# Engineering an antibody Fv against a RelE/ParE family toxin

The target was a bacterial RelE/ParE family toxin of a type II toxin-antitoxin system.

Target sequence: MKQYRIDIAPEAGQEIEDIYLYIAEDSPDNAAGWYFVLHDKIQTLKDYPARCPLAFESSFYDYEIRNLIVGNYRVLFRIDGQIVQILHVKHGAQERKPF

Starting Fv, numbered sequentially along each chain: VH: QVQLVQSGAEVKKPGASVKVSCKAFGYIFTLYKIHWVRQAPGQGLEWVGWIFPYYDETNYAQKFQGRVTMTRDTSISTAYMELSRLRSDDTAVYYCARERPFLPNFDIWGQGTMVTVSS VL: DIQMTQSPSSVSASVGDRVTIACRASESIRSYLNWYQQRPGKAPQLLIYAASRLQSGVPSRFSGSGSGTDFTLTINSLQPEDFATYYCQQSYTDTWTFGGGTKLEIK

Structure prediction before any mutation:
């Protein structure tokens, strides 16, 4: 079976950049570490992305939203054919509400 | 202010090598990929490749594989592109550009370095 | 590699005109399409990213649309500083490619 392709939505890209800059204000090394871990974890979704459980946010939509935990952050994504769409990256403490 | 400043123009003979530098200011150099893009006189833009300075990881366009080497010195926030076995059709302006994290585009460009290859 | 085709290769227009520039990808790139402006003798500058998102500091007379294979850059009410060459660029695959460019000239 062909691997899934990862697609990062612009909203997710902006959220990742904001988190990265927030971490980098205190520690560029921690920001680099976080970027590497996030990137590698997201790349694991190329294989068997449905292993990740449904996110609470899925209850607001007529399609499945899954989440991948990366440290204190949640990577929210949808599987659409052979594409894994990264929809949002939220802090674990953030309120679970419609996007 | 975020900017990329490149080394000055170069004139080379066929068969020589050239090494262009790209110094980063105003942001954390190691956390952004630097791409190299060239433009022959009167022509369009051509992607050469990128380096990710934190990991010293590179990716080159197939056309340049074996002739291009991208390196960096993180202590002075500088990326380098070396192109060997120069030909006259390598005459171009060479740009470095920063890839915006997590949204793949070139948000900051260097001023360009003219490389002229002539006998 | 994904081929990017721009049309037209050049266009003449007057200050105040509305101009559209087309960009077509040889296969779907979803919304991974960027637009750059290059003034003569200058480096390119980012205008539009993710097909339709305006870069910070870019005037609102610029807009982008499209997804999949067909994309459009629109410039409303041309200004003297808009006479430049415009490039689309896909960032969907590991090998990034540019369109051939569209030169916008004063009529």
């Amino acid at each position: 079976m062909k691997q899934y392709r990862i697609d990062i939505a612009p909203e997710a890209g902006q959220e990742i950049e904001d988190i990265y800059l927030y971490i980098a204000e205190d520690s560029p090394d921690n920001a680099a570490g976080w970027y590497f871990v996030l990137h590698d974890k997201i790349q694991t979704l190329k294989d068997y992305p449905a292993r990740c459980p449904l996110a609470f946010e899925s209850s607001f939509y007529d399609y499945e939203i899954r989440n991948l935990i990366v440290g204190n952050y949640r990577v929210l994504f949808r599987i659409d054919g052979q594409i894994v769409q990264i929809l949002h990256v939220k802090h674990g403490a953030q309120e679970r509400k419609p996007f | 202010q975020v900017q990329l400043v490149q080394s000055g123009a170069e004139v080379k003979k066929p068969g020589a090598s050239v090494k262009v530098s790209c110094k980063a200011f105003g942001y954390i150099f190691t956390l952004y990929k630097i791409h190299w893009v060239r433009q022959a006189p009167g022509q369009g833009l051509e992607w050469v490749g990128w380096i990710f300075p934190y990991y010293d990881e590179t990716n080159y366009a197939q056309k340049f594989q074996g002739r291009v080497t991208m390196t960096r010195d993180t202590s002075i926030s500088t990326a380098y592109m070396e192109l060997s076995r120069l030909r006259s059709d390598d005459t171009a302006v060479y740009y470095c550009a920063r890839e915006r994290p997590f949204l793949p585009n070139f948000d900051i460009w260097g001023q360009g370095t003219m490389v002229t290859v002539s006998s | 590699d994904i081929q990017m085709t721009q049309s037209p290769s050049s266009v003449s227009a007057s200050v105040g005109d509305r101009v559209t520039i087309a960009c077509r990808a040889s296969e779907s790139i979803r919304s991974y399409l960027n637009w750059y402006q290059q003034r003569p003798g200058k480096a390119p500058q980012l205008l539009i990213y993710a097909a339709s998102r305006l870069q910070s500091g870019v005037p609102s007379r610029f807009s982008g649309s499209g997804s999949g294979t067909d994309f459009t850059l629109t410039i409303n009410s041309l200004q003297p500083e808009d006479f430049a060459t415009y490039y689309c660029q896909q960032s969907y695959t590991d090998t990034w490619t540019f369109g051939g460019g569209t030169k916008l000239e004063i009529k």

All structures and binding outcomes here were predicted by computation, and none was measured.

## The heavy CDR3 and CDR1 loops

Round 1 changed heavy P101→L and heavy L103→F. The proline had rested against target E17 and Y20, and the leucine against target P10 and G13. When modeled, the pair appeared to impair binding severely, so the starting design remained the parent sequence. No reliable pose emerged, leaving it uncertain whether the larger side chains had crowded the site.

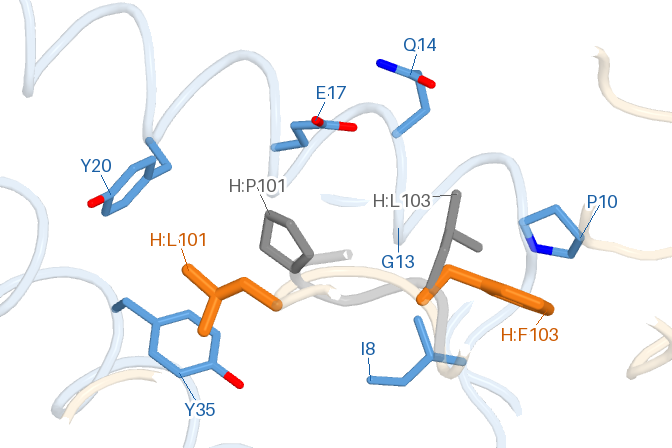
Heavy P101→L and L103→F near target P10, G13, E17 and Y20, with old side chains gray, new ones orange and target residues blue. These views use one predicted model apiece and draw its polar contacts as dashes; the text follows the consensus of the predictions, so the two can differ.

Round 2 combined heavy P101→Y, at the same proline, with light R30→Q, replacing an arginine that touched target I83 and formed a salt bridge with target D7. Predicted association was strongly disfavored relative to the parent sequence. Again the binder could not be placed with confidence; either the bulky ring or the lost charge may have been responsible.

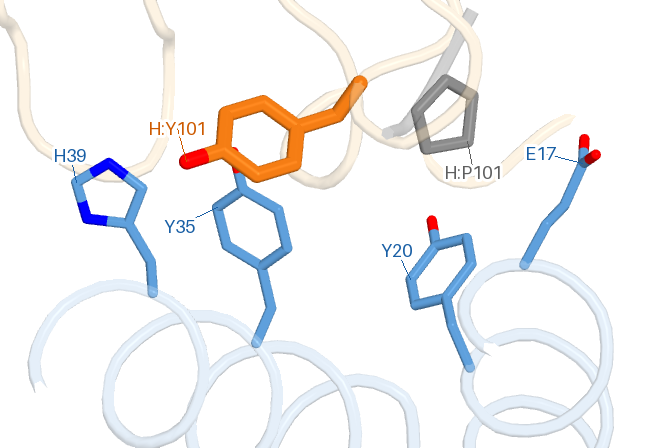
Heavy P101→Y, laid onto the earlier design's pose, near target E17, Y20, Y35 and H39.

Round 3 introduced heavy T30→I and heavy L31→V. The threonine had made no lasting contact, while the leucine lay against target Y20 and A32. Versus the parent sequence, the variant was predicted to bind better, and both changes were kept. Heavy I30 reached target F36, heavy V31 touched target Y20, A32, Y35 and F36, and heavy Y55 gained hydrogen bonds to target H39 and D40. Together, the two β-branched side chains probably fitted this aromatic patch more closely.

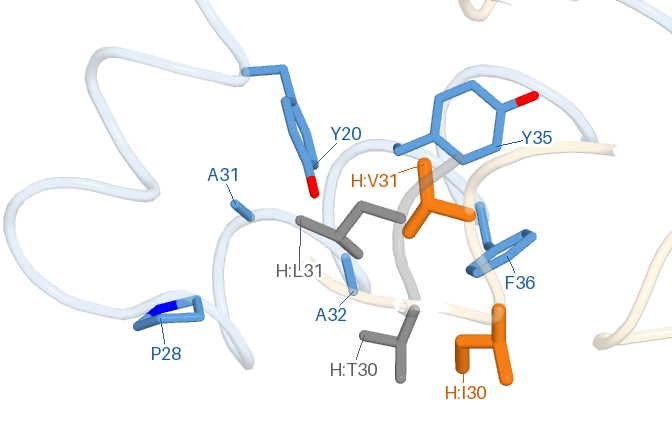
Heavy T30→I and L31→V beside target Y20, A32, Y35 and F36.

Round 4 made heavy I28→T, at a residue touching target P28 and A32, and heavy V31→L, on the aromatic patch. In the model these changes appeared to impair binding. Heavy T28 hydrogen-bonded to target Y20, and heavy L31 touched target Y20 and Y35, bonding to the latter through its own backbone. The new bonds apparently did not repay the lost nonpolar contacts with target P28, A32 and F36.

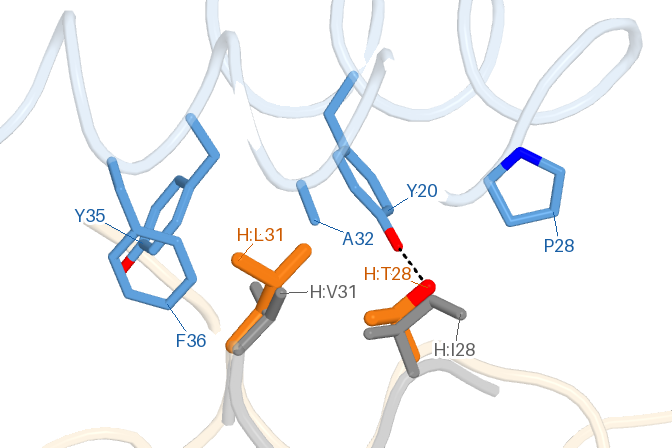
Heavy I28→T and V31→L near target Y20, P28, A32, Y35 and F36.

## Around target Y35 and H39

Round 5 tested heavy Y55→E and heavy F102→L. The tyrosine had contacted target F36, H39 and D40, and the phenylalanine sat among target I8, I16, Y35, H39 and I42. For this binder, computed association was heavily disfavored. Heavy E55 made no stable contact, and heavy L102 fell short of target H39 and I42. Both sites may need a ring's reach, and a carboxylate would be a poor neighbor for target D40.

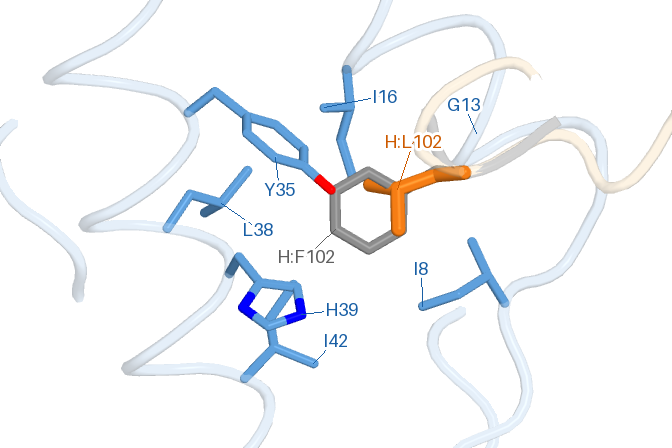
Heavy F102→L among target I8, I16, Y35, H39 and I42.

Round 6 placed heavy F102→Y in the same pocket and added light S31→N, where the serine had no regular partner. The pair was predicted to bind better than the parent sequence and was carried forward. Heavy Y102 hydrogen-bonded to target H39, which lost its bond to heavy Y55, and light N31 grazed target P10. Tyrosine plausibly suited a hydrophobic pocket with a polar edge, although neither change was tested alone.

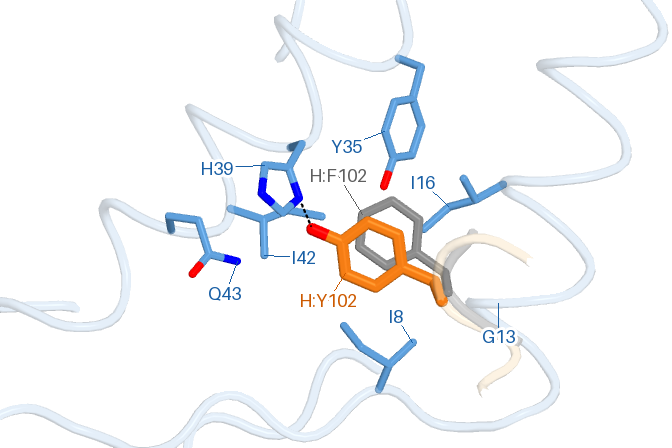
Heavy F102→Y among target I8, I16, Y35, H39 and I42.

Round 7 paired heavy Y102→F, removing the hydroxyl bonded to target H39, with light R53→Y. The arginine had lain on target P10 and formed a salt bridge with target E11. Modeled binding appeared essentially unaffected, and the parent sequence stayed. Heavy F102 regained target I42, while light Y53 kept target P10 and hydrogen-bonded to target E11. Neither the hydroxyl nor the salt bridge seemed indispensable, though opposing effects could have canceled.

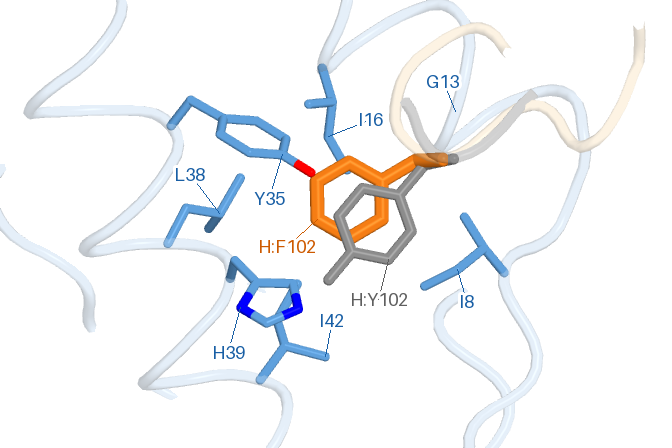
Heavy Y102→F surrounded by target I8, I16, Y35, H39 and I42.

Round 8 changed heavy I28→Q and heavy P101→V, at residues touching target P28 and Y35, respectively. Predicted association was on par with the parent sequence, which was retained. Both contacts survived, and the glutamine added a hydrogen bond to the backbone of target P28. Heavy position 101 thus seemed to tolerate a compact substitute for proline.

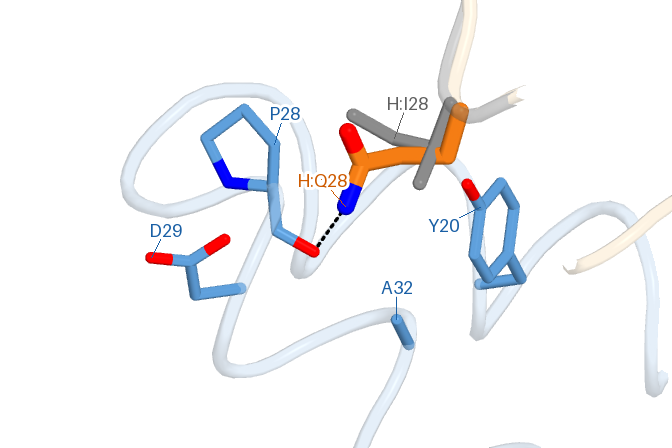
Heavy I28→Q near target Y20, P28, D29 and A32.

## Along the target helix from P10 to Y20

Round 9 combined heavy Y32→L, at a residue that only brushed target Y20, with light R53→N, at the contact with target P10 and E11. Versus the parent sequence, the variant was expected to bind far worse. It gave no dependable pose, so contacts could not explain the loss. The tyrosine may have helped support the heavy loops.

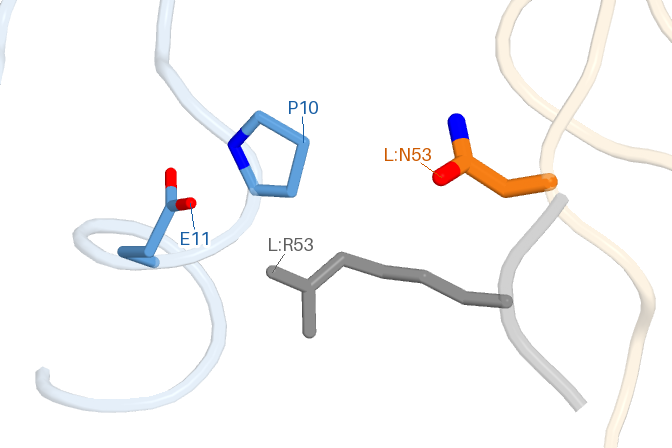
Light R53→N beside target P10 and E11.

Round 10 introduced light Y49→D and light R53→E. The framework tyrosine had hydrogen-bonded to target Q14, and the arginine had paired with target E11. As modeled, the changes appeared to weaken binding. Neither new residue held a contact with the target, probably in part because target E11 repelled the added negative charges.

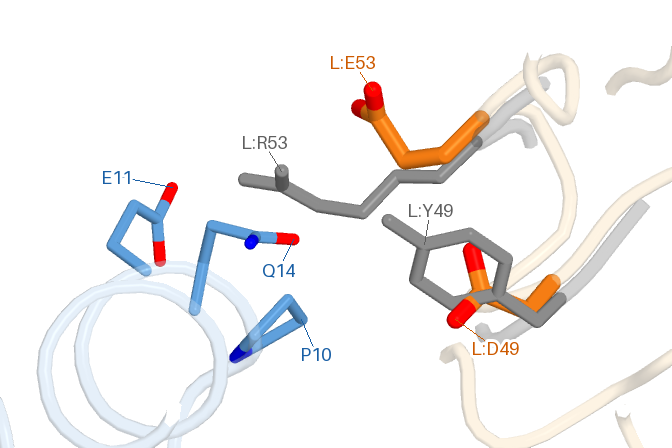
Light Y49→D and R53→E near target P10, E11 and Q14.

Round 11 made heavy V31→I, on the aromatic patch, and heavy R100→H, replacing the salt-bridge partner of target E17. For this binder, predicted association was strongly disfavored. Heavy I31 lost target A32 and Y35, heavy H100 scarcely reached target E17, and heavy Y102 parted from target H39. Extra bulk and a shorter, largely neutral replacement for arginine may together have unseated the loops.

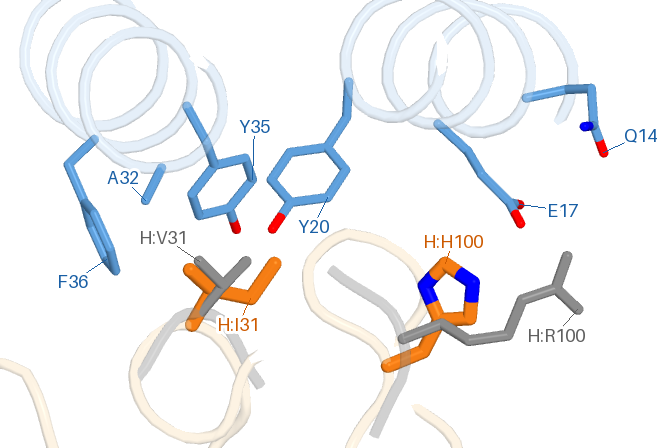
Heavy V31→I and R100→H near target E17, Y20, A32, Y35 and F36.

Round 12 repeated heavy R100→H with light Y92→W, at a residue lying against target R5. The variant was computed to bind worse than the parent sequence. Heavy H100 hydrogen-bonded to target E17, and light W92 kept target R5 and added target I83, but light Y32 lost its bond to the backbone of target I8. Both histidine variants lacked the salt bridge, suggesting that the charge mattered.

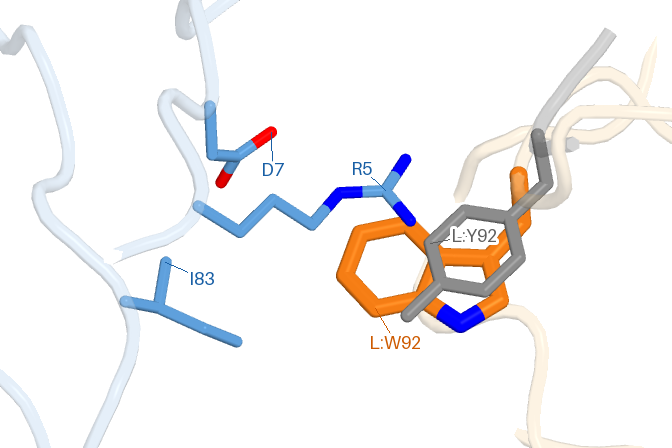
Light Y92→W beside target R5, D7 and I83.

## Heavy CDR2 and target F36

Round 13 tested heavy Y55→F and light R53→N. The tyrosine had touched target F36 and H39 and bonded to target D40; the arginine had engaged target P10 and E11. The modeled changes appeared to impair binding. Heavy F55 merely skimmed target H39, light N53 barely reached target P10, and heavy D107 came near the like-charged target E17. Losing polar links to two target carboxylates was a likely cause.

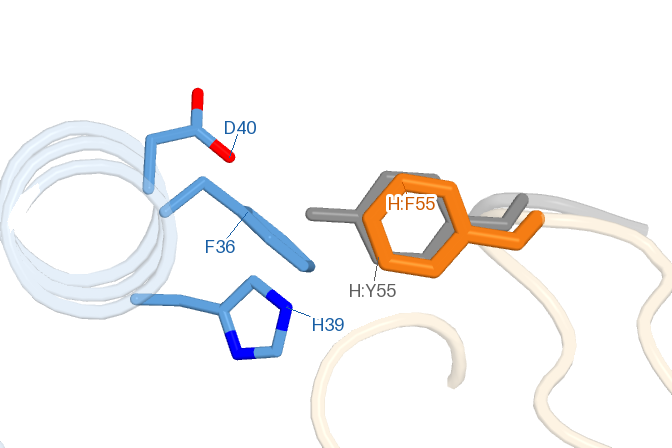
Heavy Y55→F near target F36, H39 and D40.

Round 14 changed heavy Y54→R, at a contact with target F36, and heavy L103→W, where leucine lay along target G13, Q14 and E17. Predicted association was greatly disfavored relative to the parent sequence. Heavy R54 still touched target F36, but heavy W103 moved to target I8, A9 and P10, and the hydrogen bonds to target H39 and I8 disappeared. The indole was probably too large for the space over target G13.

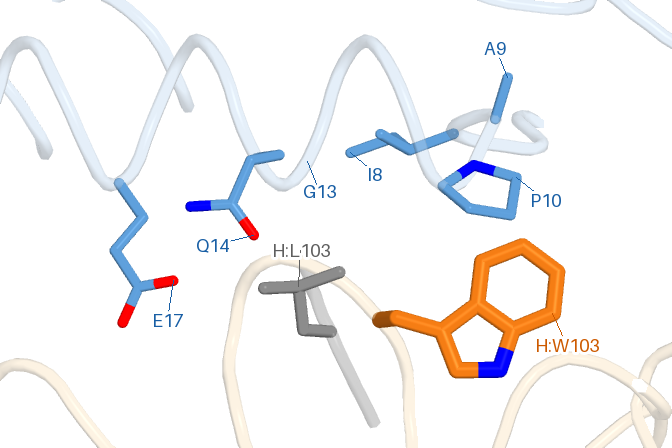
Heavy L103→W near target I8, A9, P10, G13, Q14 and E17.

Round 15 combined heavy Y54→W, facing target F36, with light R53→M, facing target P10 and E11. The variant was predicted to bind about as well as the parent sequence and was not adopted. Tryptophan preserved the aromatic contact, while methionine only grazed target P10. This again suggested that the salt bridge to target E11 was dispensable.

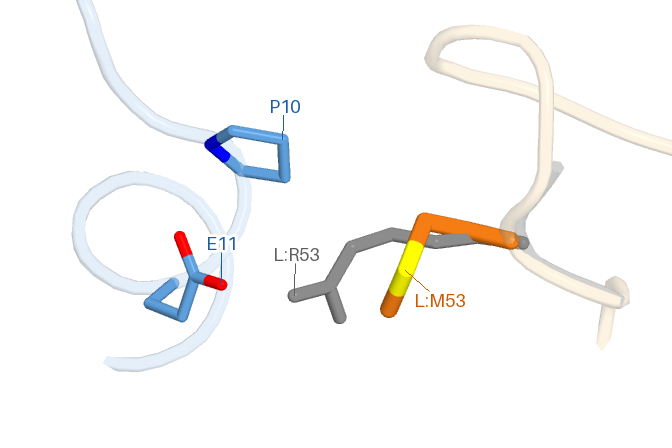
Light R53→M beside target P10 and E11.

Round 16 introduced heavy F52→S and heavy P104→D. The phenylalanine had touched target F36, whereas the proline had no persistent contact. In the model the pair appeared to enhance binding, and both changes entered the parent sequence. Neither new residue engaged the target steadily, and heavy V31 lost target F36, so the contacts did not explain the gain. An effect on loop shape was possible.

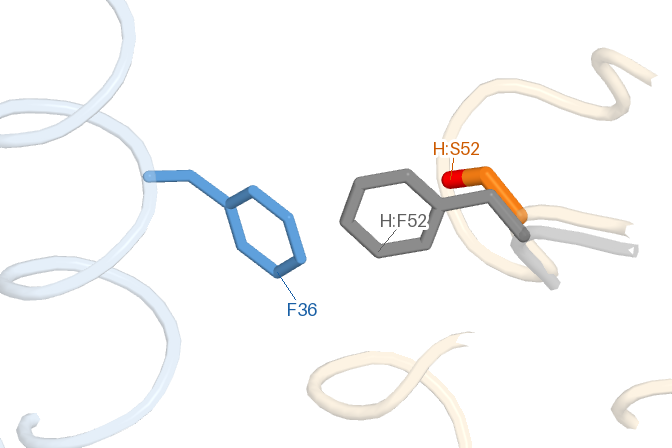
Heavy F52→S near target F36.

## Heavy CDR1 and its neighboring pocket

Round 17 made heavy V31→W and heavy Y102→H. The valine had touched target Y20, A32 and Y35, and the tyrosine had filled its pocket while bonding to target H39. Computed association was strongly disfavored. Heavy W31 spread to target I16 and E17, while heavy H102 left target I16 and Y35 for target I6 and Q43. Light Y32 and Y49 each lost a hydrogen bond, suggesting that the whole binder had shifted.

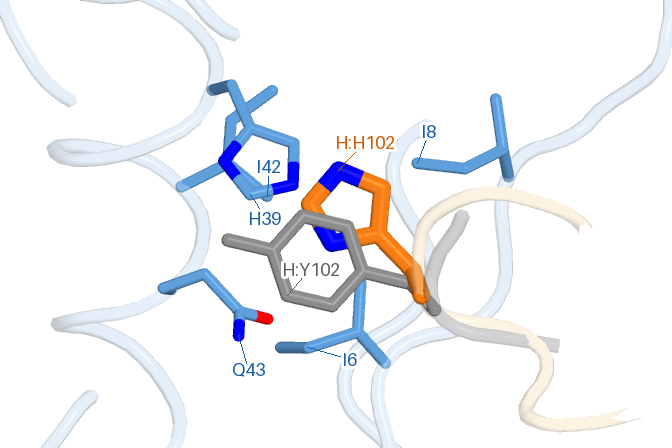
Heavy Y102→H, with the old binder laid onto the new pose, near target I6, I8, H39, I42 and Q43.

Round 18 paired heavy I28→F, where isoleucine touched target Y20 and P28, with light R53→H, at the contact with target P10 and E11. Versus the parent sequence, the variant was predicted to bind worse. Heavy F28 exchanged target Y20 for A32, heavy I30 lost target F36, and light H53 kept only target P10. The phenyl ring may have displaced heavy CDR1, though its effect was not isolated.

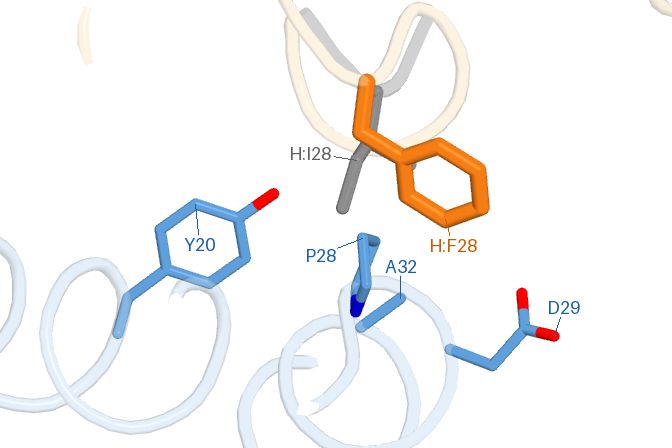
Heavy I28→F near target Y20, P28, D29 and A32.

## The complete interface

The best design came from round 16 and carried heavy T30→I, L31→V, F52→S, F102→Y and P104→D, with light S31→N. It was predicted to bind far better than the starting Fv, through a confidently modeled interface.

Final sequence: VH: QVQLVQSGAEVKKPGASVKVSCKAFGYIFIVYKIHWVRQAPGQGLEWVGWISPYYDETNYAQKFQGRVTMTRDTSISTAYMELSRLRSDDTAVYYCARERPYLDNFDIWGQGTMVTVSS VL: DIQMTQSPSSVSASVGDRVTIACRASESIRNYLNWYQQRPGKAPQLLIYAASRLQSGVPSRFSGSGSGTDFTLTINSLQPEDFATYYCQQSYTDTWTFGGGTKLEIK

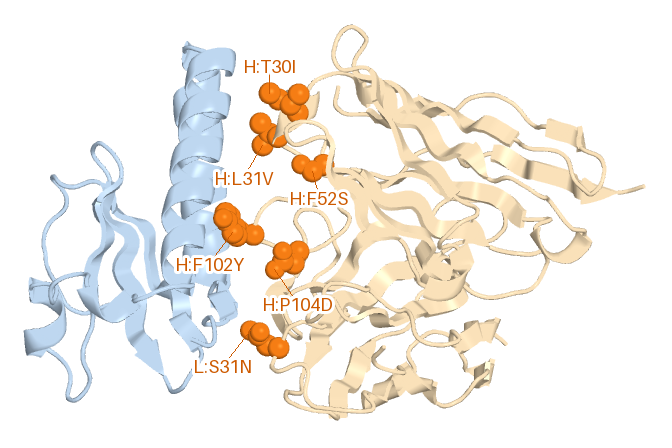
The final complex, with the target pale blue, the binder pale orange and side chains that differ from the start as orange spheres.

The predictions favored branched aliphatic residues at heavy 28, 30 and 31, covering target Y20, P28, A32, Y35 and F36, although glutamine was tolerated at heavy 28. They also favored an aromatic residue at heavy 54 and tyrosine at heavy 55, reaching target D40. In heavy CDR3, they preferred arginine at 100 opposite target E17, a compact residue at 101, tyrosine or phenylalanine at 102 in the pocket beside target H39, and leucine at 103 over target G13. Heavy S52 and D104 were favored as a pair, without steady target contacts.

On the light chain, R30 and Y32 held target D7, Y49 bonded to target Q14, and Y92 lay against target R5, while light 53 accepted arginine, tyrosine or methionine. Because every change was tested with a partner, single assignments remained tentative. Within that limit, the predictions argued against added bulk at heavy 31 and 103, large residues at heavy 101, loss of heavy Y32, Y55 or R100, and acidic side chains facing target E11 or D40.